Scientist: How does a nanobody grip a surface where hydrophobic side chains, charges and exposed backbone lie side by side? The site spans a helix, a strand and terminal loops of a DRBM domain-containing protein from an unclassified Peniophora.

The target sequence is MSEQVPKFSDSIDYIVRLHNYLSRIKQVDKFEWVCSVSGAANNHIHTAQAKLNGEVIAIGTGSARNVAKRLAAYDALSKLEPGQLV

The starting nanobody is QVQLVESGGGSVQAGGSLRLSCAASGSISSFNAMGWYRQAPGKQRELVAAIARLGITKYADFVKGRFTISRDNAKNTVYLQMNSLKPEDTAVYYCKARLVSTTRGYREYDYWGQGTQVTVSS

Backbone model:
Amino acid sequence: MSEQVPKFSDSIDYIVRLHNYLSRIKQVDKFEWVCSVSGAANNHIHTAQAKLNGEVIAIGTGSARNVAKRLAAYDALSKLEPGQLV
Amino acid sequence: QVQLVESGGGSVQAGGSLRLSCAASGSISSFNAMGWYRQAPGKQRELVAAIARLGITKYADFVKGRFTISRDNAKNTVYLQMNSLKPEDTAVYYCKARLVSTTRGYREYDYWGQGTQVTVSS
Repeated sequence: MSEQVPKFSDSIDYIVRLHNYLSRIKQVDKFEWVCSVSGAANNHIHTAQAKLNGEVIAIGTGSARNVAKRLAAYDALSKLEPGQLV
Repeated sequence: QVQLVESGGGSVQAGGSLRLSCAASGSISSFNAMGWYRQAPGKQRELVAAIARLGITKYADFVKGRFTISRDNAKNTVYLQMNSLKPEDTAVYYCKARLVSTTRGYREYDYWGQGTQVTVSS
């Protein structure tokens, strides 16, 4: 079998998964989202930054706030959980 | 665009040690994760050890404390210190790196090295 590293999936709630991971390692209280919007009124670009202990560890962009957050959460998990995302 | 170059393989007697290195080339200074896989003839490639960008490590069960993965982020280099080697560790060892981009649509890149042979004689 090829070593299929799990790829981003539209069916997975990465925001919840990131929260559960951070809870497991006792880091939830050091985590925050920082979200912003840019672009034209009918074509907004949402940016979500995942911050841990004051440092931006992951970023996502998308057409809606939760799209941006899901991508940022996936990026964060790929940097935190080597066995899940290598 | 990105190349991974392994070094440090070779032949050793059982009980011996080897240190593998994997250096990334190109303009990318950080990966989401890097790791080592191995493949013996006739077997599937299997994870040996992985290290995430933020420092958490994972080892395959067969490692049993004998190998240590480490990373030098300034050099984009990953190491595998292999101690107490056994004949069953004989394999080609491959470095892998994973880069995820989430700021201009989702993109995911897996990079593999060409492999370095490790041979352990009893």

Colleague: It has to cover the oily patches while satisfying any polar groups it buries. All structures and outcomes here are computed predictions, with no experimental measurement behind them. Numbering runs sequentially along each chain, not by an antibody scheme.

Scientist: What does Ala52→Ile do in the binder's CDR2?

Colleague: It is predicted to be harmful. Ala52 nestles against the target's Lys79, Leu80 and Pro82, whereas the variant has no reliable docking position. A branched side chain is probably too bulky there.

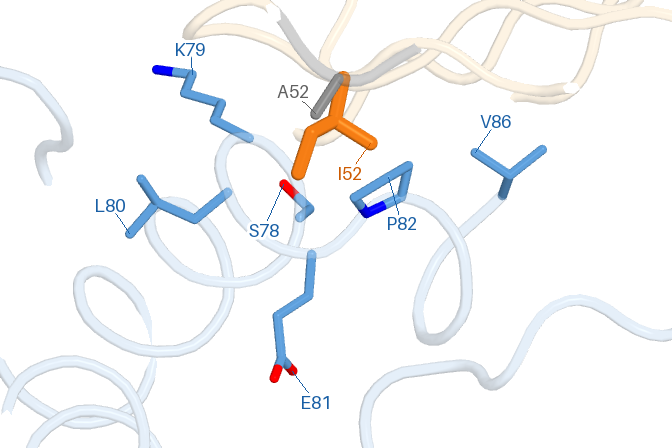
Ala52→Ile is overlaid on the earlier pose, with the old side chain gray, the new one orange, and target residues including Lys79, Leu80 and Pro82 blue. In every panel, a dashed line is a polar contact in that particular model; the text follows the consensus of the predictions, so the two can differ.

Scientist: And Thr103→Glu, in CDR3?

Colleague: The predicted effect is negative. Thr103 lies against the target's Ile59 and Thr61, with a backbone hydrogen bond to the latter. With glutamate, the binder's placement becomes uncertain, perhaps because a long, charged side chain suits this strand poorly.

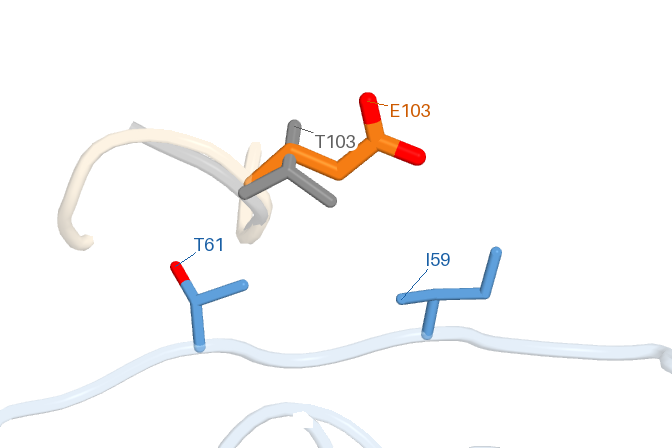
Thr103→Glu is shown with target Ile59 and Thr61.

Scientist: What about Arg53→Phe, in CDR2?

Colleague: That is predicted to be helpful, and the variant becomes the current lead. Arginine puts a positive charge beside the target's Lys79. Phenylalanine still touches that lysine, presumably without the repulsion. The gain comes despite binder Ala33, Tyr37 and Ala50 losing contact with target Val86.

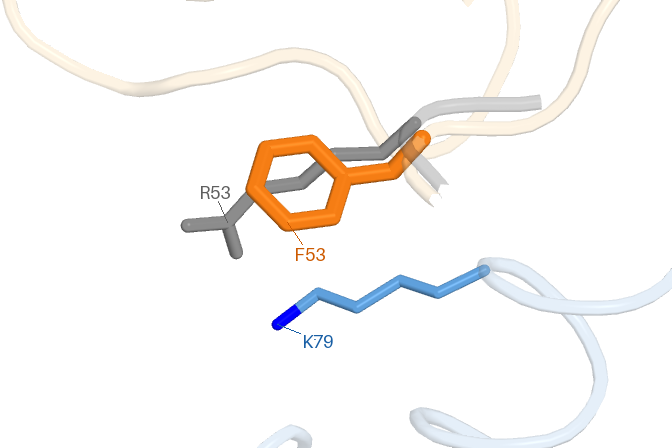
Arg53→Phe appears beside target Lys79.

Scientist: How does Arg107→Leu fare in CDR3?

Colleague: It is predicted to be harmful. Arg107 rests against the target's Gln4, and the leucine variant yields no trustworthy pose. A polar side chain may suit this spot better, though that contact hardly explains the result.

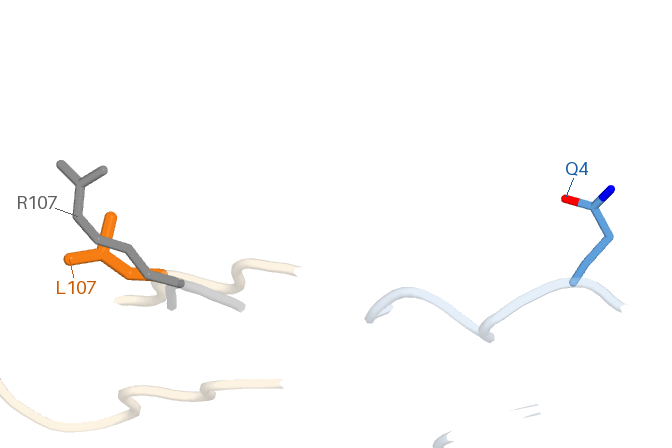
Arg107→Leu is drawn with target Gln4.

Scientist: And Tyr111→Ser, at the end of CDR3?

Colleague: It is predicted to be harmless, but brings no gain and is not kept. Tyrosine touches the target's Ser2, while serine finds no steady partner. Binder Asn32 loses its hydrogen bonds to target Asp75 and Ser78. New packing may compensate: binder Phe31 meets target Ile57 and Lys79, and binder Phe53 meets target Leu80.

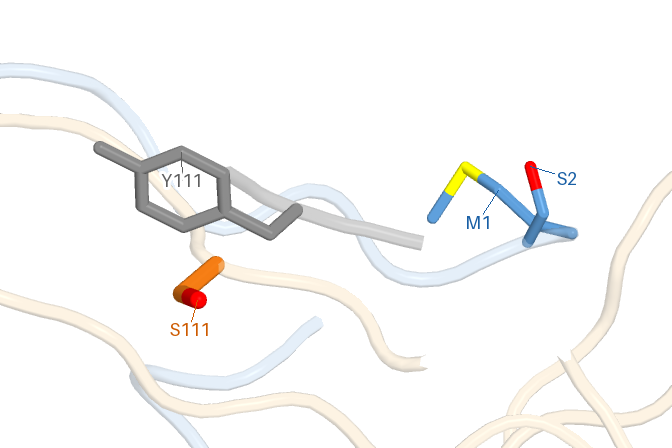
Tyr111→Ser is shown near target Met1 and Ser2.

Scientist: What happens with Ile56→Gly, in CDR2?

Colleague: The predicted effect is strongly positive, so Gly56 joins Phe53 in the current lead. Isoleucine presses on the target's Pro82, whereas glycine only grazes Leu80 and Pro82. Reduced contact does not itself explain the gain. Glycine may relieve crowding or allow a more favorable backbone turn.

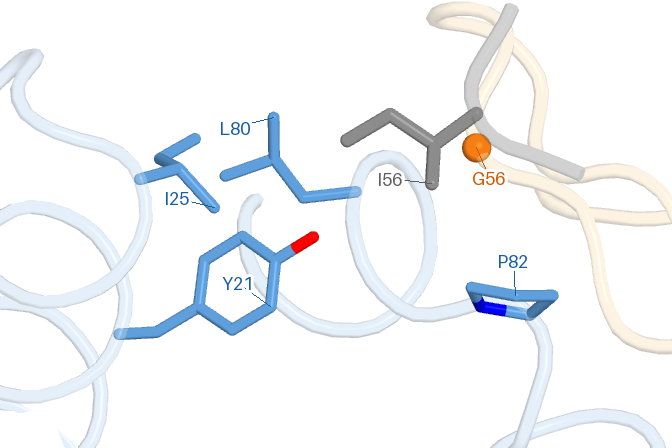
Ile56→Gly appears with target Tyr21, Ile25, Leu80 and Pro82.

Scientist: What of Thr102→Gln, in CDR3?

Colleague: It is predicted to be very harmful. Thr102 hydrogen-bonds to the backbone of target Ile59, pairs backbone to backbone with Thr61 and touches Leu71. Glutamine retains only the Ile59 bond and instead engages target Asp75. Binder Thr103 loses its strand packing, and binder Asp110 its salt bridge to target Lys7. The longer side chain seems to pry the loop away.

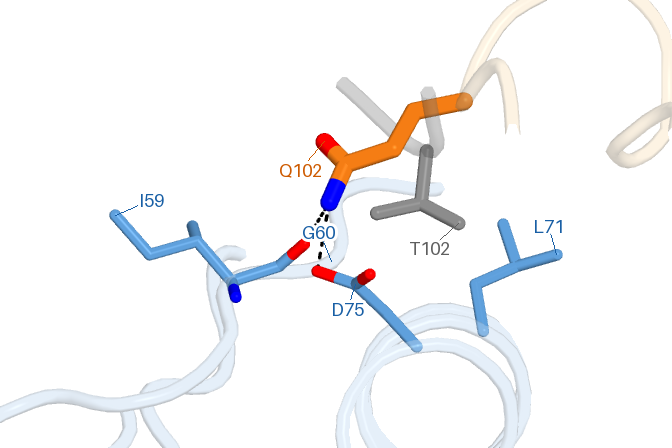
Thr102→Gln is drawn among target Ile59, Gly60, Leu71 and Asp75.

Scientist: And Tyr106→Trp, in the same loop?

Colleague: The predicted effect is strongly negative. Both rings contact the target's Phe8, Leu71 and Tyr74, but tryptophan lacks tyrosine's hydrogen bond to the Phe8 backbone. That loss probably matters, and the larger ring may also fit less well.

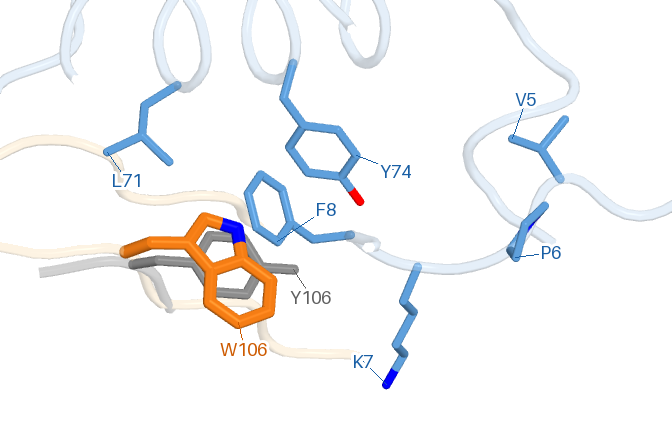
Tyr106→Trp is shown with target residues including Phe8, Leu71 and Tyr74.

Scientist: How about Arg104→Pro, also in CDR3?

Colleague: This edit is predicted to be harmful. Either residue only brushes the target's Thr61, so the effect looks indirect, perhaps from proline constraining the loop. Binder Thr103 gains contact with target Gly60, but binder Tyr106 and Glu108 lose their packing against target Leu71 and Tyr74, respectively.

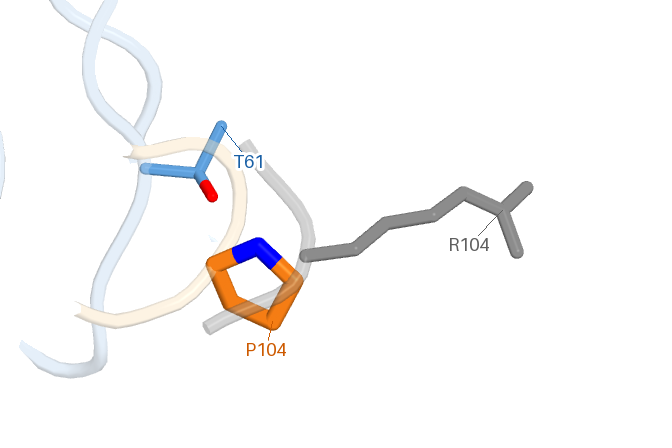
Arg104→Pro appears near target Thr61.

Scientist: What does Arg98→His do, near the start of CDR3?

Colleague: It is predicted to be helpful, and His98 enters the current lead. Arginine hydrogen-bonds to the backbone of target Gln84 but sits near the positive Lys7. Histidine gives up that bond and keeps the contact with target Leu85, while binder Asp110 now reaches target Val5. As histidine is mostly uncharged, reduced repulsion plausibly outweighs the lost bond.

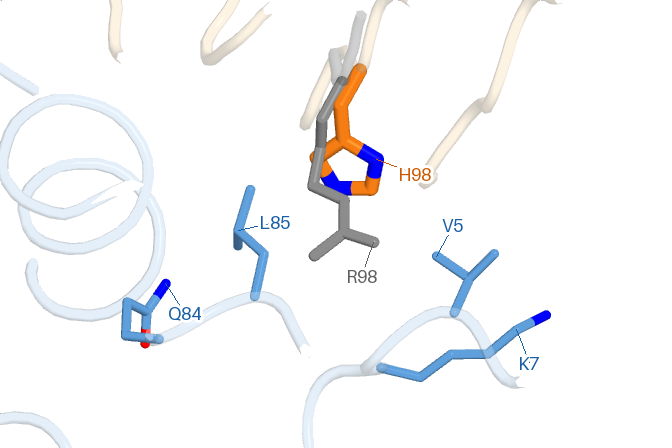
Arg98→His is drawn with target Val5, Lys7, Gln84 and Leu85.

Scientist: And Val100→Thr, further along CDR3?

Colleague: The predicted effect is strongly negative. Threonine keeps valine's contact with target Tyr74 and adds a hydrogen bond to Asp75, while binder Asp110 loses touch with target Val5. The side chains are similar in shape, so the new bond may fail to repay the cost of stripping water from a hydroxyl.

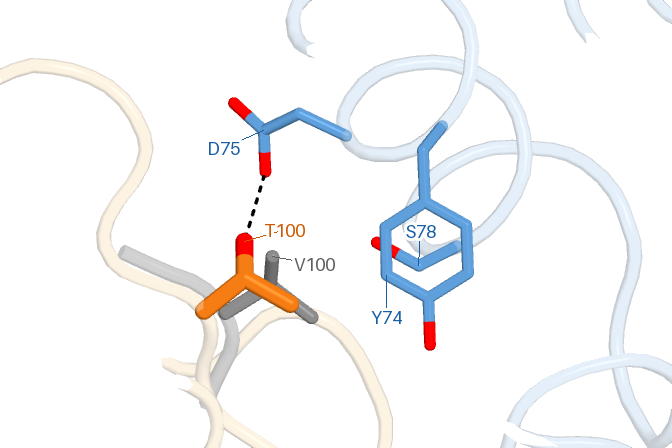
Val100→Thr is shown beside target Tyr74, Asp75 and Ser78.

Scientist: What about Ala33→Val, in CDR1?

Colleague: The predicted effect is neutral, and alanine stays. It skims the target's Ser78 and Leu85, whereas valine settles against Pro82 and Leu85. There appears to be room here, but little reward for filling it.

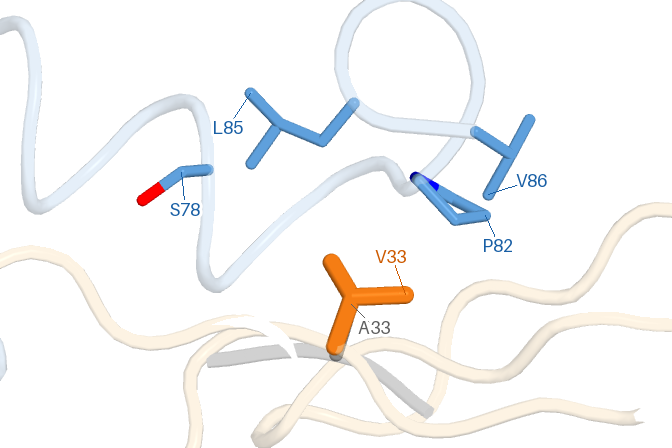
Ala33→Val appears with target Ser78, Pro82, Leu85 and Val86.

Scientist: How does Leu54→Val do in CDR2?

Colleague: It is predicted to be harmful. Both residues contact the target's Ile57, Lys79 and Leu80 and form a backbone hydrogen bond with Lys79, and binder Tyr37 regains target Val86. The contacts leave the decline unexplained, though shorter valine may fill the hydrophobic patch less snugly.

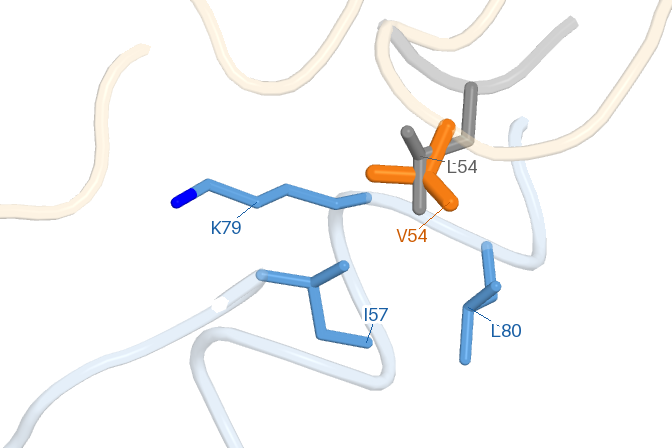
Leu54→Val is drawn with target Ile57, Lys79 and Leu80.

Scientist: And Leu54→Glu?

Colleague: That is predicted to be very harmful. Glutamate keeps the backbone bond and the contacts with target Lys79 and Leu80, but loses Ile57. A charge is probably unwelcome on this oily patch, even beside a lysine. A new backbone bond between binder Trp112 and target Met1 does not rescue it.

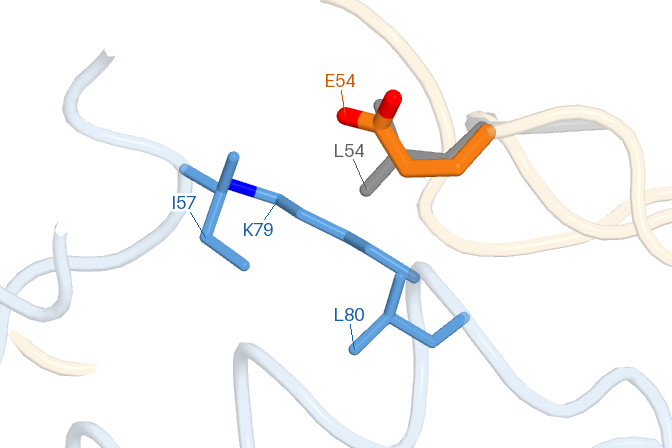
Leu54→Glu is shown with target Ile57, Lys79 and Leu80.

Scientist: Back in CDR3, what does Tyr106→Phe do?

Colleague: Its predicted effect is negative. The ring still meets target Phe8 and Leu71 and adds Tyr74, but loses the hydrogen bond to the Phe8 backbone. Binder Glu108 bonds to that backbone instead, while some CDR2 packing slips. Together with the tryptophan variant, this suggests that tyrosine's hydroxyl matters.

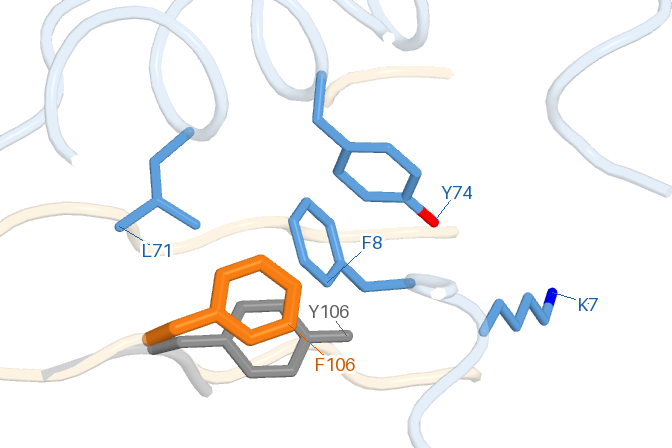
Tyr106→Phe appears among target Lys7, Phe8, Leu71 and Tyr74.

Scientist: What happens with Leu54→Asn, in CDR2?

Colleague: It is predicted to be very harmful. Asparagine leaves leucine's patch, touching target Pro82 and hydrogen-bonding to the backbone of Glu81 and Gly83. The pose shifts, adding contacts with target Leu85 and Val86, while binder Asn32 loses helix packing and its bond to target Asp75. A small polar residue apparently cannot anchor this loop in place.

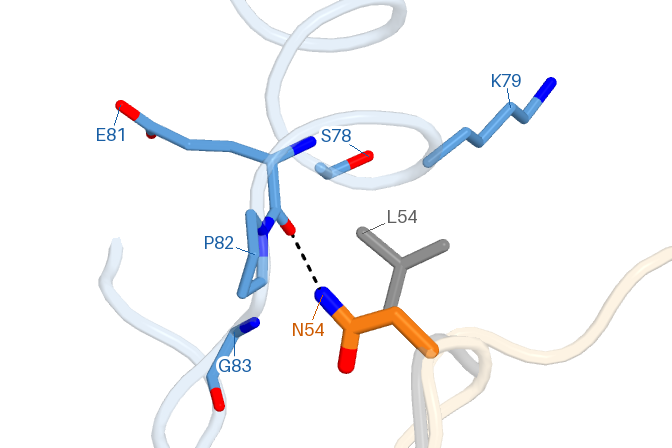
Leu54→Asn is shown with the old binder overlaid on the new pose, near target Lys79, Glu81, Pro82 and Gly83.

Scientist: And Leu54→Trp?

Colleague: This one is predicted to be harmless, with no advantage, so leucine stays. Tryptophan preserves the backbone bond and the contacts with target Ile57, Lys79 and Leu80, and also reaches Glu55. The patch seems to accept extra bulk if it is hydrophobic.

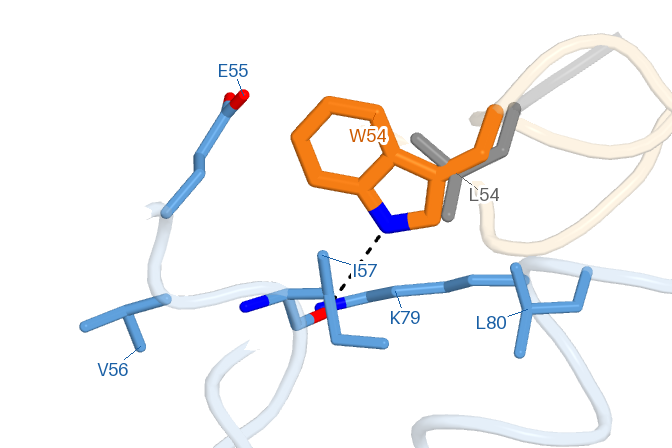
Leu54→Trp is drawn with target residues including Glu55, Ile57, Lys79 and Leu80.

Scientist: What about Lys58→Trp, also in CDR2?

Colleague: The predicted effect is negative. Lysine has only glancing contact with the target's Pro82, Gly83 and Val86, and tryptophan merely grazes Pro82. These contacts explain little, though the large ring may be left exposed.

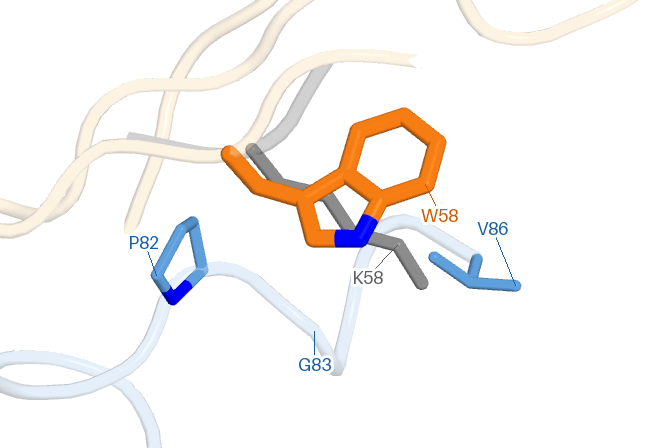
Lys58→Trp appears near target Pro82, Gly83 and Val86.

Scientist: Which design comes out best overall?

Colleague: The one carrying Arg53→Phe, Ile56→Gly and Arg98→His. Their combined predicted effect over the start is strongly positive, and the interface is modelled with confidence.

Its sequence is QVQLVESGGGSVQAGGSLRLSCAASGSISSFNAMGWYRQAPGKQRELVAAIAFLGGTKYADFVKGRFTISRDNAKNTVYLQMNSLKPEDTAVYYCKAHLVSTTRGYREYDYWGQGTQVTVSS

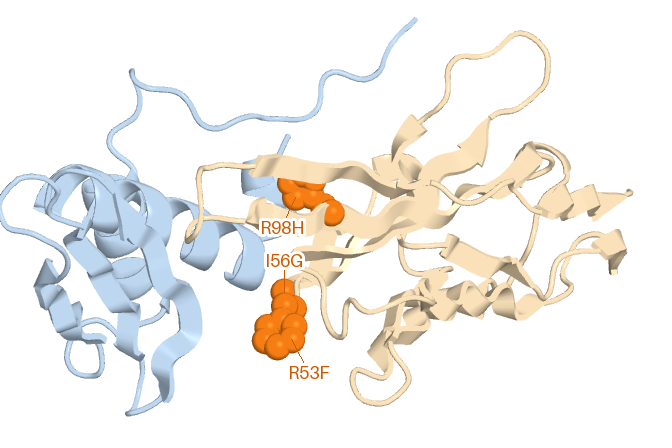
The final complex shows the target in pale blue and the binder in pale orange, with side chains that differ from the start as orange spheres.

Scientist: So what does this target want from a binder?

Colleague: In CDR2, the predictions favor small residues at 52 and 56, and a sizeable hydrophobic one, leucine or tryptophan, at 54 against target Ile57, Lys79 and Leu80. In CDR3, they favor Thr102 and Thr103 along the target's strand, nonpolar Val100 against its Tyr74, and Tyr106 bonding to its Phe8 backbone. Binder Asn32 and Glu108 add modelled hydrogen bonds to the helix, though no edit tests them directly.

The predictions also favor Phe53 and His98 over arginines near the target's Lys79 and Lys7. They disfavor polar replacements at binder positions 54 and 100, longer side chains at 102 and 103, proline at 104, leucine at 107 and tryptophan at 58. Here, easing likely repulsion or crowding is expected to help more than adding contacts.